The target is a CoA-binding protein from a Crocinitomicaceae bacterium. Its site combines an exposed, largely nonpolar strand, the helices on either side, and loops that include the tail of the chain. The binder is a 126-residue nanobody, numbered sequentially along its chain, as is the target. Nothing here is measured at the bench: every structure and every effect on binding is a computed prediction.

Target sequence: MNLAKKNTVLVLGASPNFNRYSYRAVTELNQQNYDVTAVGRRNGDINGIKIHQTIPTAQYDIITVYLNVQNQRLYEQKLIQLKPKRIILNPGAENPSFEKLAHKNGIEVIVACSLVMLSLRNFELKL

Starting nanobody: QVQLVESGGGLVQAGGSLRLSCAASGRLRDFIAMGWFRQAQGKEREFVATISSFSDSTYYTNSVKGRFTISRDDATNTVYLQMNSLKPEDTAIYYCAASITFSRLLYGSEKRYSYWGQGTQVTVSS

This is the structural model for those sequences.
């Protein structure tokens, strides 16, 4: 086991459906040796990573979001309270009002495809 | 890897037009943002324009609004800057820049862009 530090990553909007981008993101994050937590509406697991239905109490360095704006509203206050170093809003998750709110609270929010960042080995780009 | 190659610079009289091109190697949709910066002699590099691939939104520095238009052509992996009504103060080296991320609040910061071209000179004579 490699003891080298990796960032802790929360995938918000994870799905047990193999065809969903969030499933692929959890899989790839795990394969690249990140400390991955998956949170989603449906129970299940992704290659041995349990899908939680509520966000476990922990410190997350990066939160990557696969929820539309409407479903994000349920989490916006919690995401601010968690104070990650970065929140990534994937395609379809763009949320201008939340981006402004998070920035005001010192949290970097970017729009990006997490899978593209992972494929280029740039998931932690300028973190 | 990613390469950005600018072209279309040159010498033009005030009031004239130029069209800059930036050819990007790799998939253009992998870049969330592509834009242009410029650096006049003796000055810091400044933001000119950017286009976001998600909303097809465009953003401009105030001094070029209404005169410059940024656009993209996915078929040719090319981003353009159409510069009309050019002024001597537009004289600069123009750099193409690209990012796999976008920030709605920080789109004008060059630190948000990880990929850069070599630059193309634009000179506007009075």
């Amino acid at each position: 086991m490699n003891l080298a530090k990796k960032n802790t990553v929360l995938v918000l909007g994870a799905s047990p459906n193999f065809n969903r981008y969030s499933y692929r993101a959890v899989t790839e994050l795990n394969q690249q040796n990140y400390d991955v937590t998956a949170v989603g509406r449906r129970n299940g697991d992704i290659n041995g990573i349990k899908i939680h239905q509520t966000i476990p109490t922990a410190q997350y360095d990066i939160i990557t979001v696969y929820l539309n704006v409407q479903n994000q509203r349920l989490y916006e206050q919690k995401l601010i309270q968690l104070k990650p170093k970065r929140i990534i809003l994937n395609p379809g998750a763009e949320n201008p009002s939340f981006e402004k709110l998070a920035h005001k609270n010192g949290i970097e929010v970017i729009v990006a495809c997490s899978l593209v960042m992972l494929s280029l080995r740039n998931f932690e780009l300028k973190l | 890897q990613v390469q950005l190659v600018e072209s279309g610079g040159g010498l033009v009289q005030a009031g004239g037009s130029l069209r800059l091109s930036c050819a990007a190697s790799g998939r253009l949709r992998d870049f969330i943002a592509m834009g242009w910066f410029r650096q006049a002699q003796g000055k810091e590099r400044e933001f000119v324009a950017t286009i976001s691939s998600f909303s097809d939104s465009t953003y401009y520095t105030n001094s070029v609004k209404g005169r410059f238009t940024i656009s993209r052509d996915d078929a040719t992996n090319t981003v353009y800057l159409q510069m009309n009504s050019l002024k001597p103060e537009d004289t600069a080296i123009y750099y193409c820049a690209a990012s796999i991320t976008f920030s709605r609040l920080l789109y004008g910061s060059e630190k948000r862009y990880s990929y850069w071209g070599q630059g193309t000179q634009v000179t506007v004579s009075s």

In the starting complex, the nanobody's CDR3 loop makes most of the contacts. It pairs backbone to backbone with target Val111, lays side chains against target Ile110, Ala112, Met117 and Leu120, and forms salt bridges with target Glu99 and Glu108. Asp30 and Ile32 in CDR1 and Phe54 in CDR2 complete the footprint. Each candidate is made from the best design so far, called the incumbent, and compared with it.

## Candidate 1: T101L/F102Y/R112K/Y115F

All four changes fall in CDR3. Binder Thr101 rests against target Ile110, Ala112 and Met117, and Phe102 makes the backbone hydrogen bond to target Val111. Binder Arg112 forms a salt bridge with target Glu108, while Tyr115 hydrogen-bonds to target Asn122.

The candidate scores far below the starting design, which remains the incumbent. No reliable binding arrangement emerges, so the loss cannot be traced to particular contacts. The substitutions look mild, but together they enlarge two central side chains and alter two polar contacts.

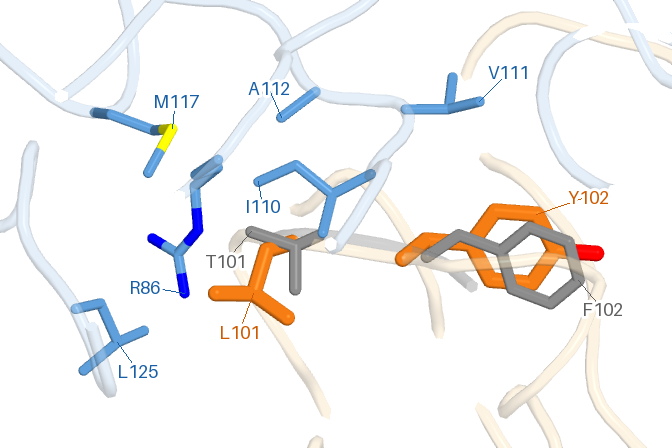
T101L and F102Y near target Ile110, Val111, Ala112 and Met117, with old side chains in gray, new ones in orange and target residues in blue. Here and below, any dashes link polar atoms that lie close in one sampled model; the text goes by what most predictions agree on, which may be fewer bonds.

## Candidate 2: F102L/S103V/K111E/S114H

Binder Phe102, the partner of the target strand, changes along with three peripheral CDR3 residues. Ser103 grazes target Val109, Lys111 has a backbone hydrogen bond to target Lys126, and Ser114 lies just within reach of target Leu125 and Lys126.

This is a poorer predicted binder and is set aside. Its position on the target is uncertain, leaving open whether the smaller side chain at 102, the charge reversal at 111 or another change is responsible.

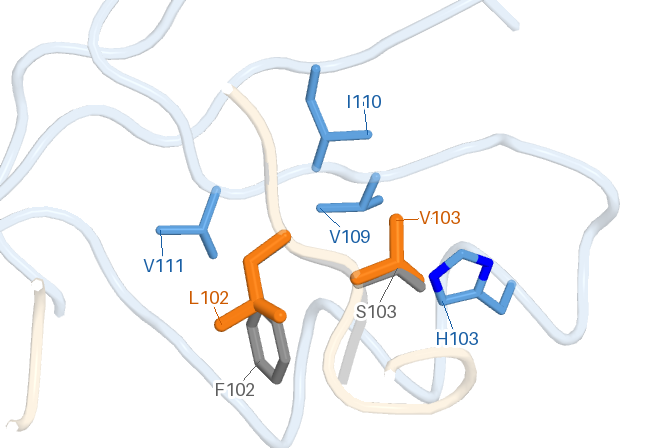
F102L and S103V beside target His103, Val109, Ile110 and Val111.

## Candidate 3: F54L/F102W/Y113H/Y115K

In CDR2, Phe54 covers target Pro91, Glu94 and Val111. In CDR3, Phe102 bonds to the target strand, Tyr113 brushes target Lys126, and Tyr115 bonds to target Asn122.

The variant ranks lower than the incumbent and is dropped. It too lacks a dependable docked structure. Replacing four aromatic residues at once may disturb the shape of the loops as well as their fit.

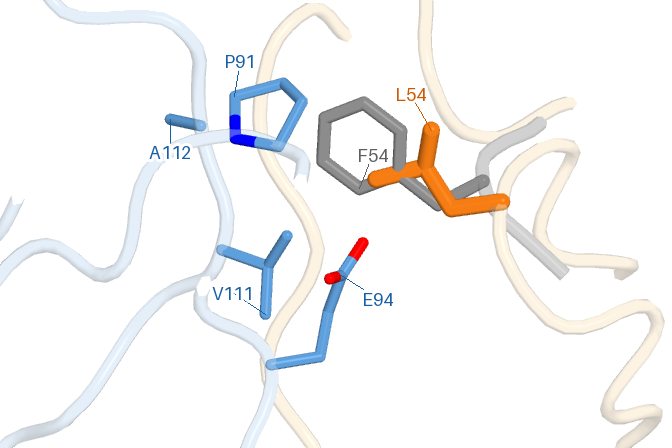
F54L with target Pro91, Glu94, Val111 and Ala112.

## Candidate 4: T101Y/S103T/L105M/Y115F

Binder Thr101 sits against target Ile110, Ala112 and Met117, with Ser103 at the edge of target Val109. Binder Leu105 leans on target His103 in a helix, and Tyr115 supplies the hydrogen bond to target Asn122.

These changes are predicted to impair binding severely, and none is kept. The complex cannot be modelled with confidence. Like candidate 1, this one puts a larger residue at 101 and removes the hydroxyl at 115. Both are plausible causes, but neither is tested alone.

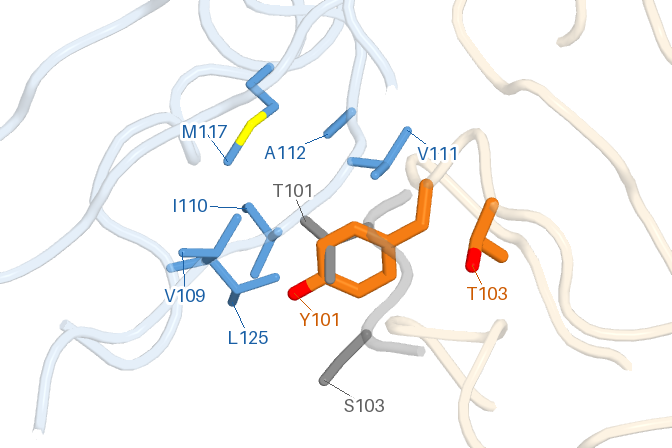
T101Y and S103T near target Val109 through Ala112, Met117 and Leu125.

## Candidate 5: R112Y

A single change replaces binder Arg112, the salt-bridge partner of target Glu108, with an uncharged aromatic residue.

The candidate ranks about level with the incumbent, which stays in place. Tyr112 hydrogen-bonds to target Glu108, and neighbouring binder Lys111 takes over the salt bridge. Binder Thr101 also gains contact with target Leu125. The lysine probably compensates for the missing arginine, since the carboxylate still has a positive partner.

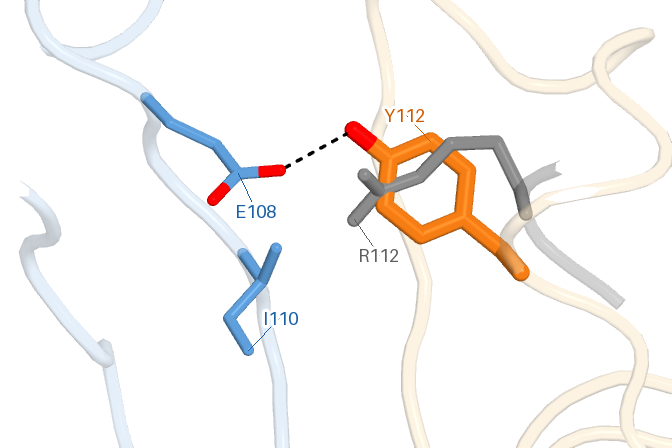
R112Y beside target Glu108 and Ile110.

## Candidate 6: F54L/F102Y/K111P/Y113M

Binder Phe54 lies over target Pro91, Glu94 and Val111, and Phe102 pairs with the backbone of that same valine. Binder Lys111 has its backbone hydrogen bond to target Lys126, which Tyr113 touches only lightly.

A much poorer predicted binder results, and the starting design stands. There is no trustworthy structure to interpret. Proline restricts the backbone and lacks an amide hydrogen, so it could distort CDR3, although the other three changes are also suspects.

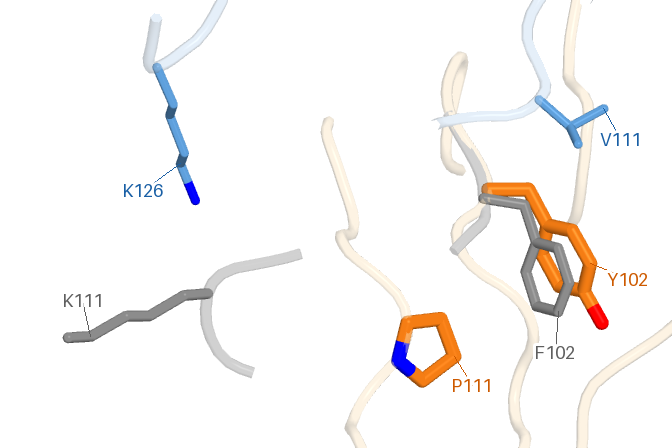
F102Y and K111P with target Val111 and Lys126.

## Candidate 7: L106Y/K111S

Both positions are in CDR3. Leu106 has no persistent contact with the target, and Lys111 makes the backbone hydrogen bond to target Lys126.

The pair scores above the starting design and becomes the incumbent. The contacts do not explain the gain: Tyr106 has no settled partner either, and Ser111 only skims target Lys126. Removing a positive charge near that lysine may help, or the loop may hold its shape better, but the two changes cannot be separated.

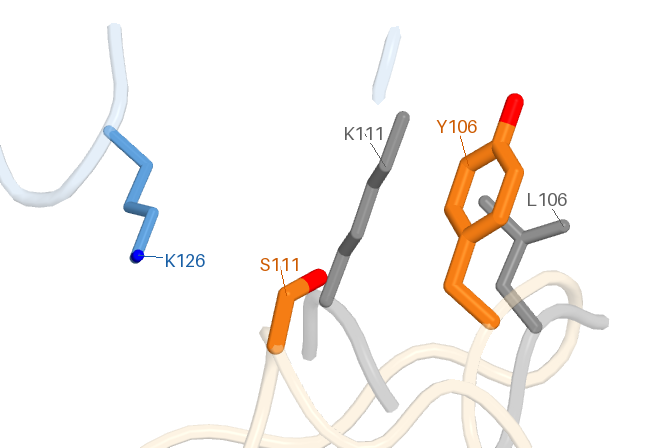
K111S and L106Y, shown with target Lys126.

## Candidate 8: L105F

Binder Leu105, in CDR3, contacts just His103 on the target helix. The change exchanges its branched aliphatic side chain for an aromatic ring.

L105F is predicted to improve binding greatly and is carried forward. Phe105 keeps the contact with target His103 and extends over target Glu99 and Lys100. These residues occupy adjacent turns of the helix, and although their tips are polar, their carbon-rich stems offer a surface for packing. The broad, flat ring probably covers that surface more fully than leucine can.

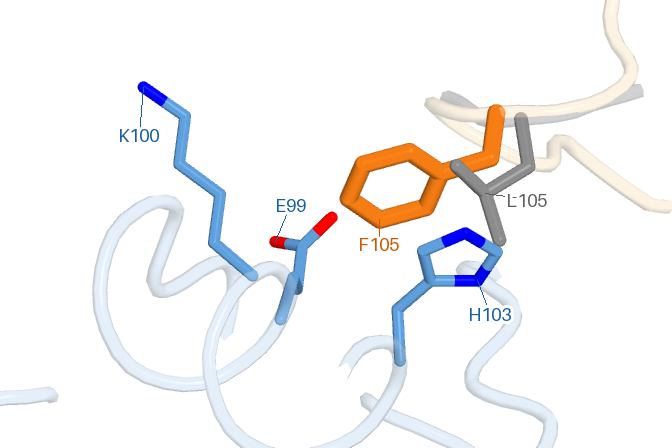
L105F against target Glu99, Lys100 and His103.

## Candidate 9: F102L/R104Y

In the incumbent, binder Phe102 both hydrogen-bonds to target Val111 and nestles against it. Binder Arg104 lies along target Pro96 and Glu99, forming a salt bridge with the glutamate.

The candidate ranks lower and is not retained. Leu102 preserves the backbone bond but loses the packing. Tyr104 touches target Glu99 and Lys100 and hydrogen-bonds to the lysine, giving up the salt bridge and the proline contact. Binder Thr101 also parts from target Met117, and Phe105 from target Glu99. The new hydrogen bond appears too little to offset these losses.

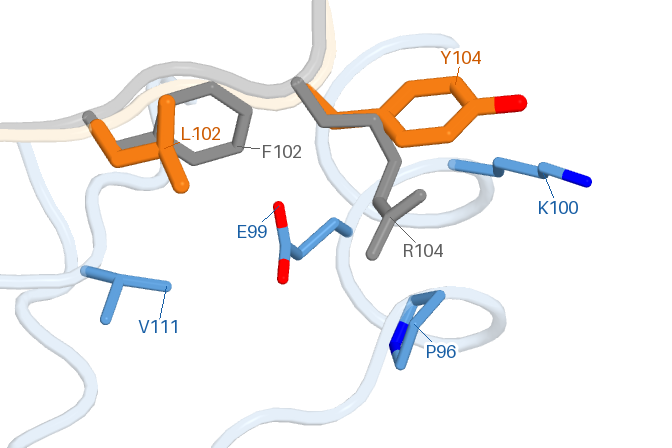
R104Y and F102L with target Pro96, Glu99, Lys100 and Val111.

## Candidate 10: F105N/R112F

Binder Phe105 spans target Glu99, Lys100 and His103, while Arg112 holds the salt bridge to target Glu108.

This variant scores far below the incumbent and is discarded. Asn105 reaches only target His103, and Phe112 makes no more than glancing contact with target Lys126. A small amide probably cannot cover the helix as the ring does, and phenylalanine offers Glu108 neither a charge nor a hydroxyl. Either loss could contribute.

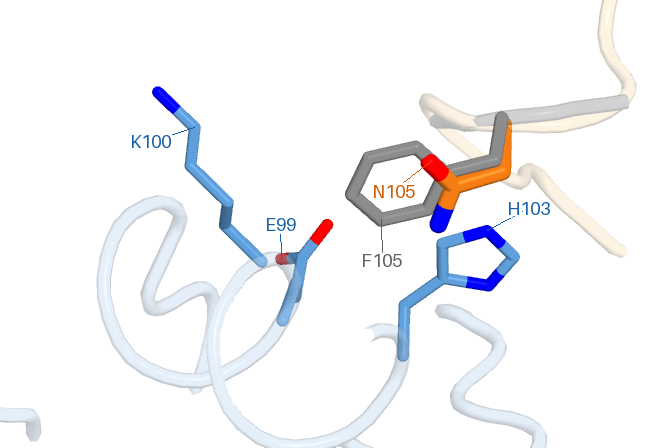
F105N beside target Glu99, Lys100 and His103.

## Candidate 11: I100S/F102L/R104G/F105S

Four CDR3 side chains become smaller. Ile100 fits against target Met117, Leu120 and Leu125, and Phe102 engages target Val111. Arg104 contacts target Pro96 and bridges to Glu99, and Phe105 covers the adjoining helix surface.

The outcome is a far poorer predicted binder, so the incumbent is unchanged. No convincing placement on the target is found. Stripping away so much nonpolar surface, along with a salt bridge, probably leaves too little to hold the loop in place.

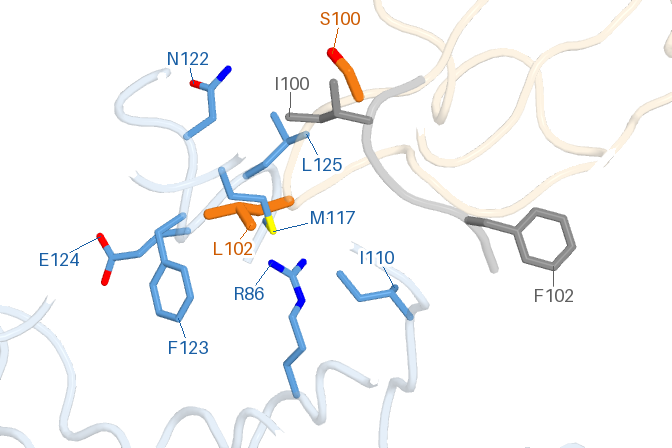
F102L and I100S, with the variant laid onto the earlier design's pose, near target Ile110, Met117, Asn122 and Leu125.

## Candidate 12: F54D/I100V/F105Y/Y106F

In the incumbent, binder Phe54 touches target Pro91, and Ile100 contacts target Met117, Leu120 and Leu125. Binder Phe105 spans target Glu99, Lys100 and His103, and Tyr106 now also rests on that histidine.

Together the changes are predicted to impair binding, and they go no further. Asp54 contacts target Val111 but brings a negative charge close to target Glu94. Val100 touches target Val116 and Leu120, leaving Met117 and Leu125. Phe106 retains target His103 and Tyr105 retains both Lys100 and His103, but Tyr105 and binder Arg104 no longer lie against target Glu99. Repulsion and looser packing are both reasonable explanations.

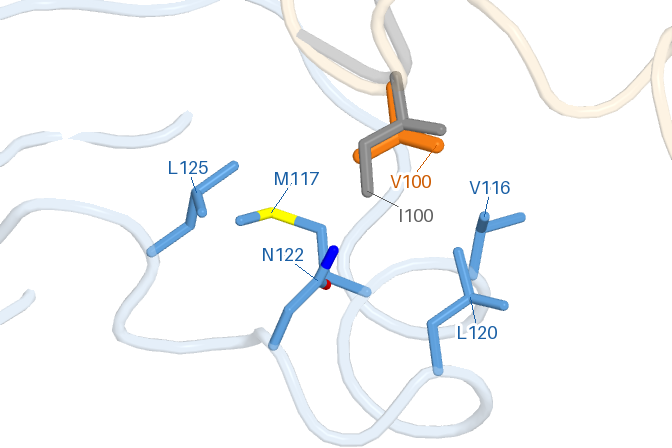
I100V among target Val116, Met117, Leu120 and Leu125.

## Candidate 13: I32M

Binder Ile32, in CDR1, sits against Val111 and Ala112 of the target strand. Methionine is similarly nonpolar, but longer and unbranched.

The candidate ranks higher and takes over as incumbent. Met32 keeps both contacts and adds target Pro91, while binder Phe54 relinquishes that proline. The flexible chain may fill the space between the target's strand and loop more snugly, though the exchange of partners makes this reading tentative.

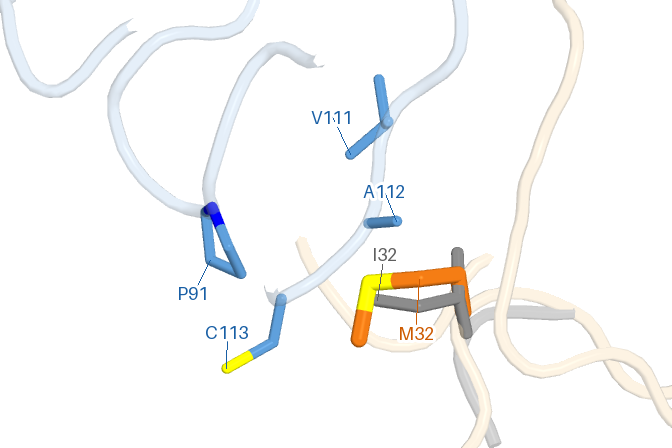
I32M with target Pro91, Val111, Ala112 and Cys113.

## Candidate 14: I100M/F102T/Y106T/S111Q

Binder Ile100 contacts target Met117, Leu120 and Leu125, and Phe102 bonds to and lies against target Val111. Binder Tyr106 touches target His103, and Ser111, in this incumbent, has a backbone hydrogen bond to target Lys126.

The combination ranks much lower and is abandoned. Thr102 and Gln111 preserve their predecessors' contacts, but Met100 keeps only target Leu120 and Thr106 has no lasting partner. Further away, binder Met32 loses target Pro91, and Phe54 loses target Glu94 and Val111. The spread of these losses suggests that changes in CDR3 can unseat the other loops.

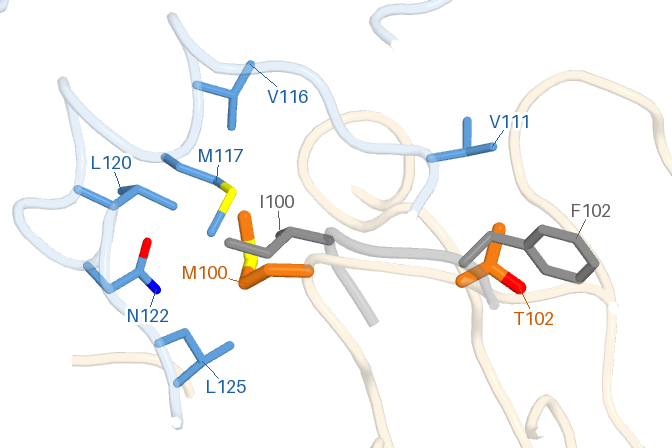
I100M and F102T near target Val111, Met117, Leu120 and Leu125.

## Candidate 15: R112Y

The change from candidate 5 returns in a different background. Binder Arg112 still forms the salt bridge with target Glu108.

This time it scores below the incumbent and is not adopted. Tyr112 hydrogen-bonds to target Glu108 and lies against it, but binder position 111 is now serine and cannot supply a replacement charge. That may account for the difference, although the two backgrounds differ elsewhere too.

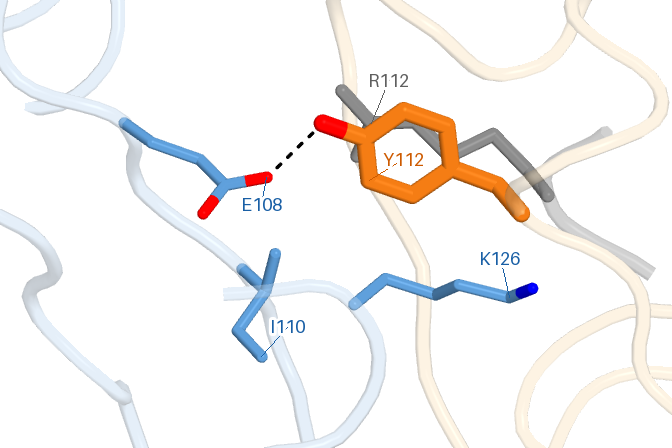
R112Y with target Glu108, Ile110 and Lys126.

## Candidate 16: F102L

Previously tried only alongside other changes, F102L now stands alone. Binder Phe102 makes both a backbone hydrogen bond and a packing contact with target Val111.

The leucine variant is a poorer predicted binder, so phenylalanine stays. The hydrogen bond survives, but the packing against target Val111 disappears and binder Thr101 loses target Met117. As the same losses occur in candidate 9, the ring may help to seat this stretch of CDR3 as a whole.

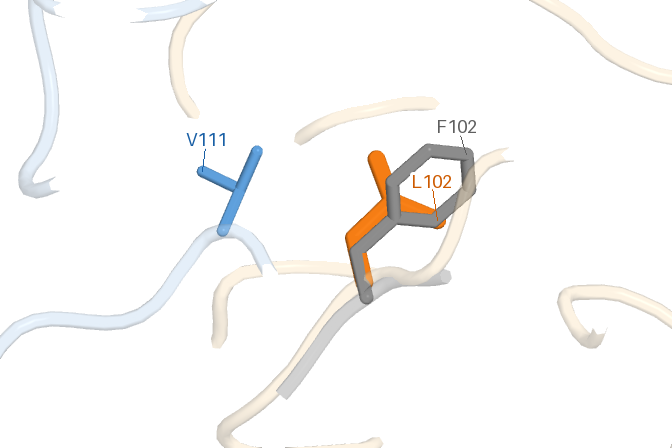
F102L beside target Val111.

## Candidate 17: S99G/T101V/R112Y/S114Q

Binder Ser99 has no consistent target contact, and Thr101 rests against target Ile110, Ala112 and Met117. Binder Arg112 bridges to target Glu108, and Ser114 just reaches target Leu125.

The set is predicted to improve binding and becomes the incumbent. Val101 keeps the threonine's partners and adds target Leu127. Tyr112 leaves target Glu108 to lie against Leu127 as well, and binder Ser111 hydrogen-bonds to that leucine's backbone in place of Lys126. Gln114 settles against target Leu125, and Gly99 remains out of contact. Binder Phe102 loses its packing on target Val111 but keeps the backbone bond.

Valine has nearly the shape of threonine without the hydroxyl, which should suit these nonpolar surroundings. Engaging the target's tail may repay the lost salt bridge, but no single change can be given the credit.

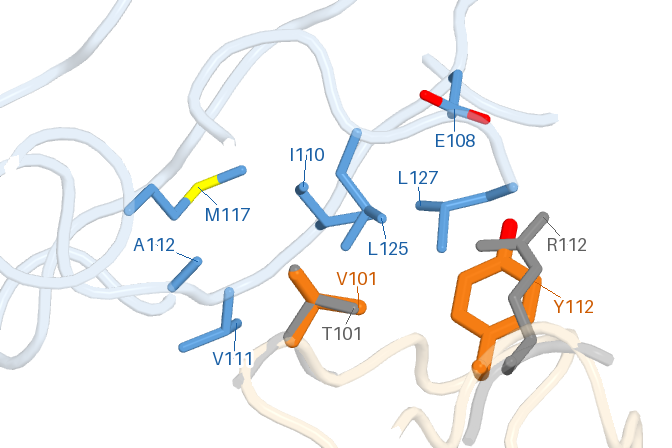
T101V and R112Y with target Glu108, Ile110, Ala112, Met117, Leu125 and Leu127.

## What the target asks of a binder

Candidate 17 is the best design overall. It carries I32M/S99G/T101V/L105F/L106Y/K111S/R112Y/S114Q, ranks far higher than the starting nanobody and has a confidently predicted interface.

Final nanobody: QVQLVESGGGLVQAGGSLRLSCAASGRLRDFMAMGWFRQAQGKEREFVATISSFSDSTYYTNSVKGRFTISRDDATNTVYLQMNSLKPEDTAIYYCAAGIVFSRFYYGSESYYQYWGQGTQVTVSS

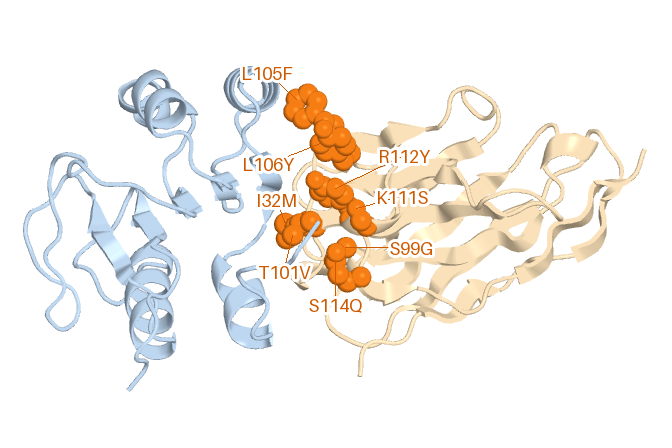
The whole final complex, with the target in pale blue, the binder in pale orange and side chains that differ from the start as orange spheres.

The predictions favor a backbone hydrogen bond to target Val111, surrounded by well-fitted nonpolar side chains. Binder position 102 makes that bond and does better with phenylalanine than with leucine. Beside it, the best design has a compact valine at 101 against target Ile110, Ala112, Met117 and Leu127, and isoleucine at 100 against target Leu120 and Leu125. Methionine at binder position 32 reaches target Pro91, while Phe54 covers target Glu94 and Val111.

On the target helix bearing Glu99, Lys100 and His103, the clearest preference is for phenylalanine at binder position 105, flanked by Arg104 for the salt bridge and Tyr106 against the histidine. Position 112 depends on context: the predictions favor arginine or tolerate tyrosine when a positive charge stays near target Glu108, and also accept tyrosine when the loop engages target Leu127.

They weigh against bulky residues at binder position 101, small polar ones at 100 or 105, and an acid at 54 next to target Glu94. These cautions all come from changes made in groups, and so are less certain than the preferences at 32, 102 and 105.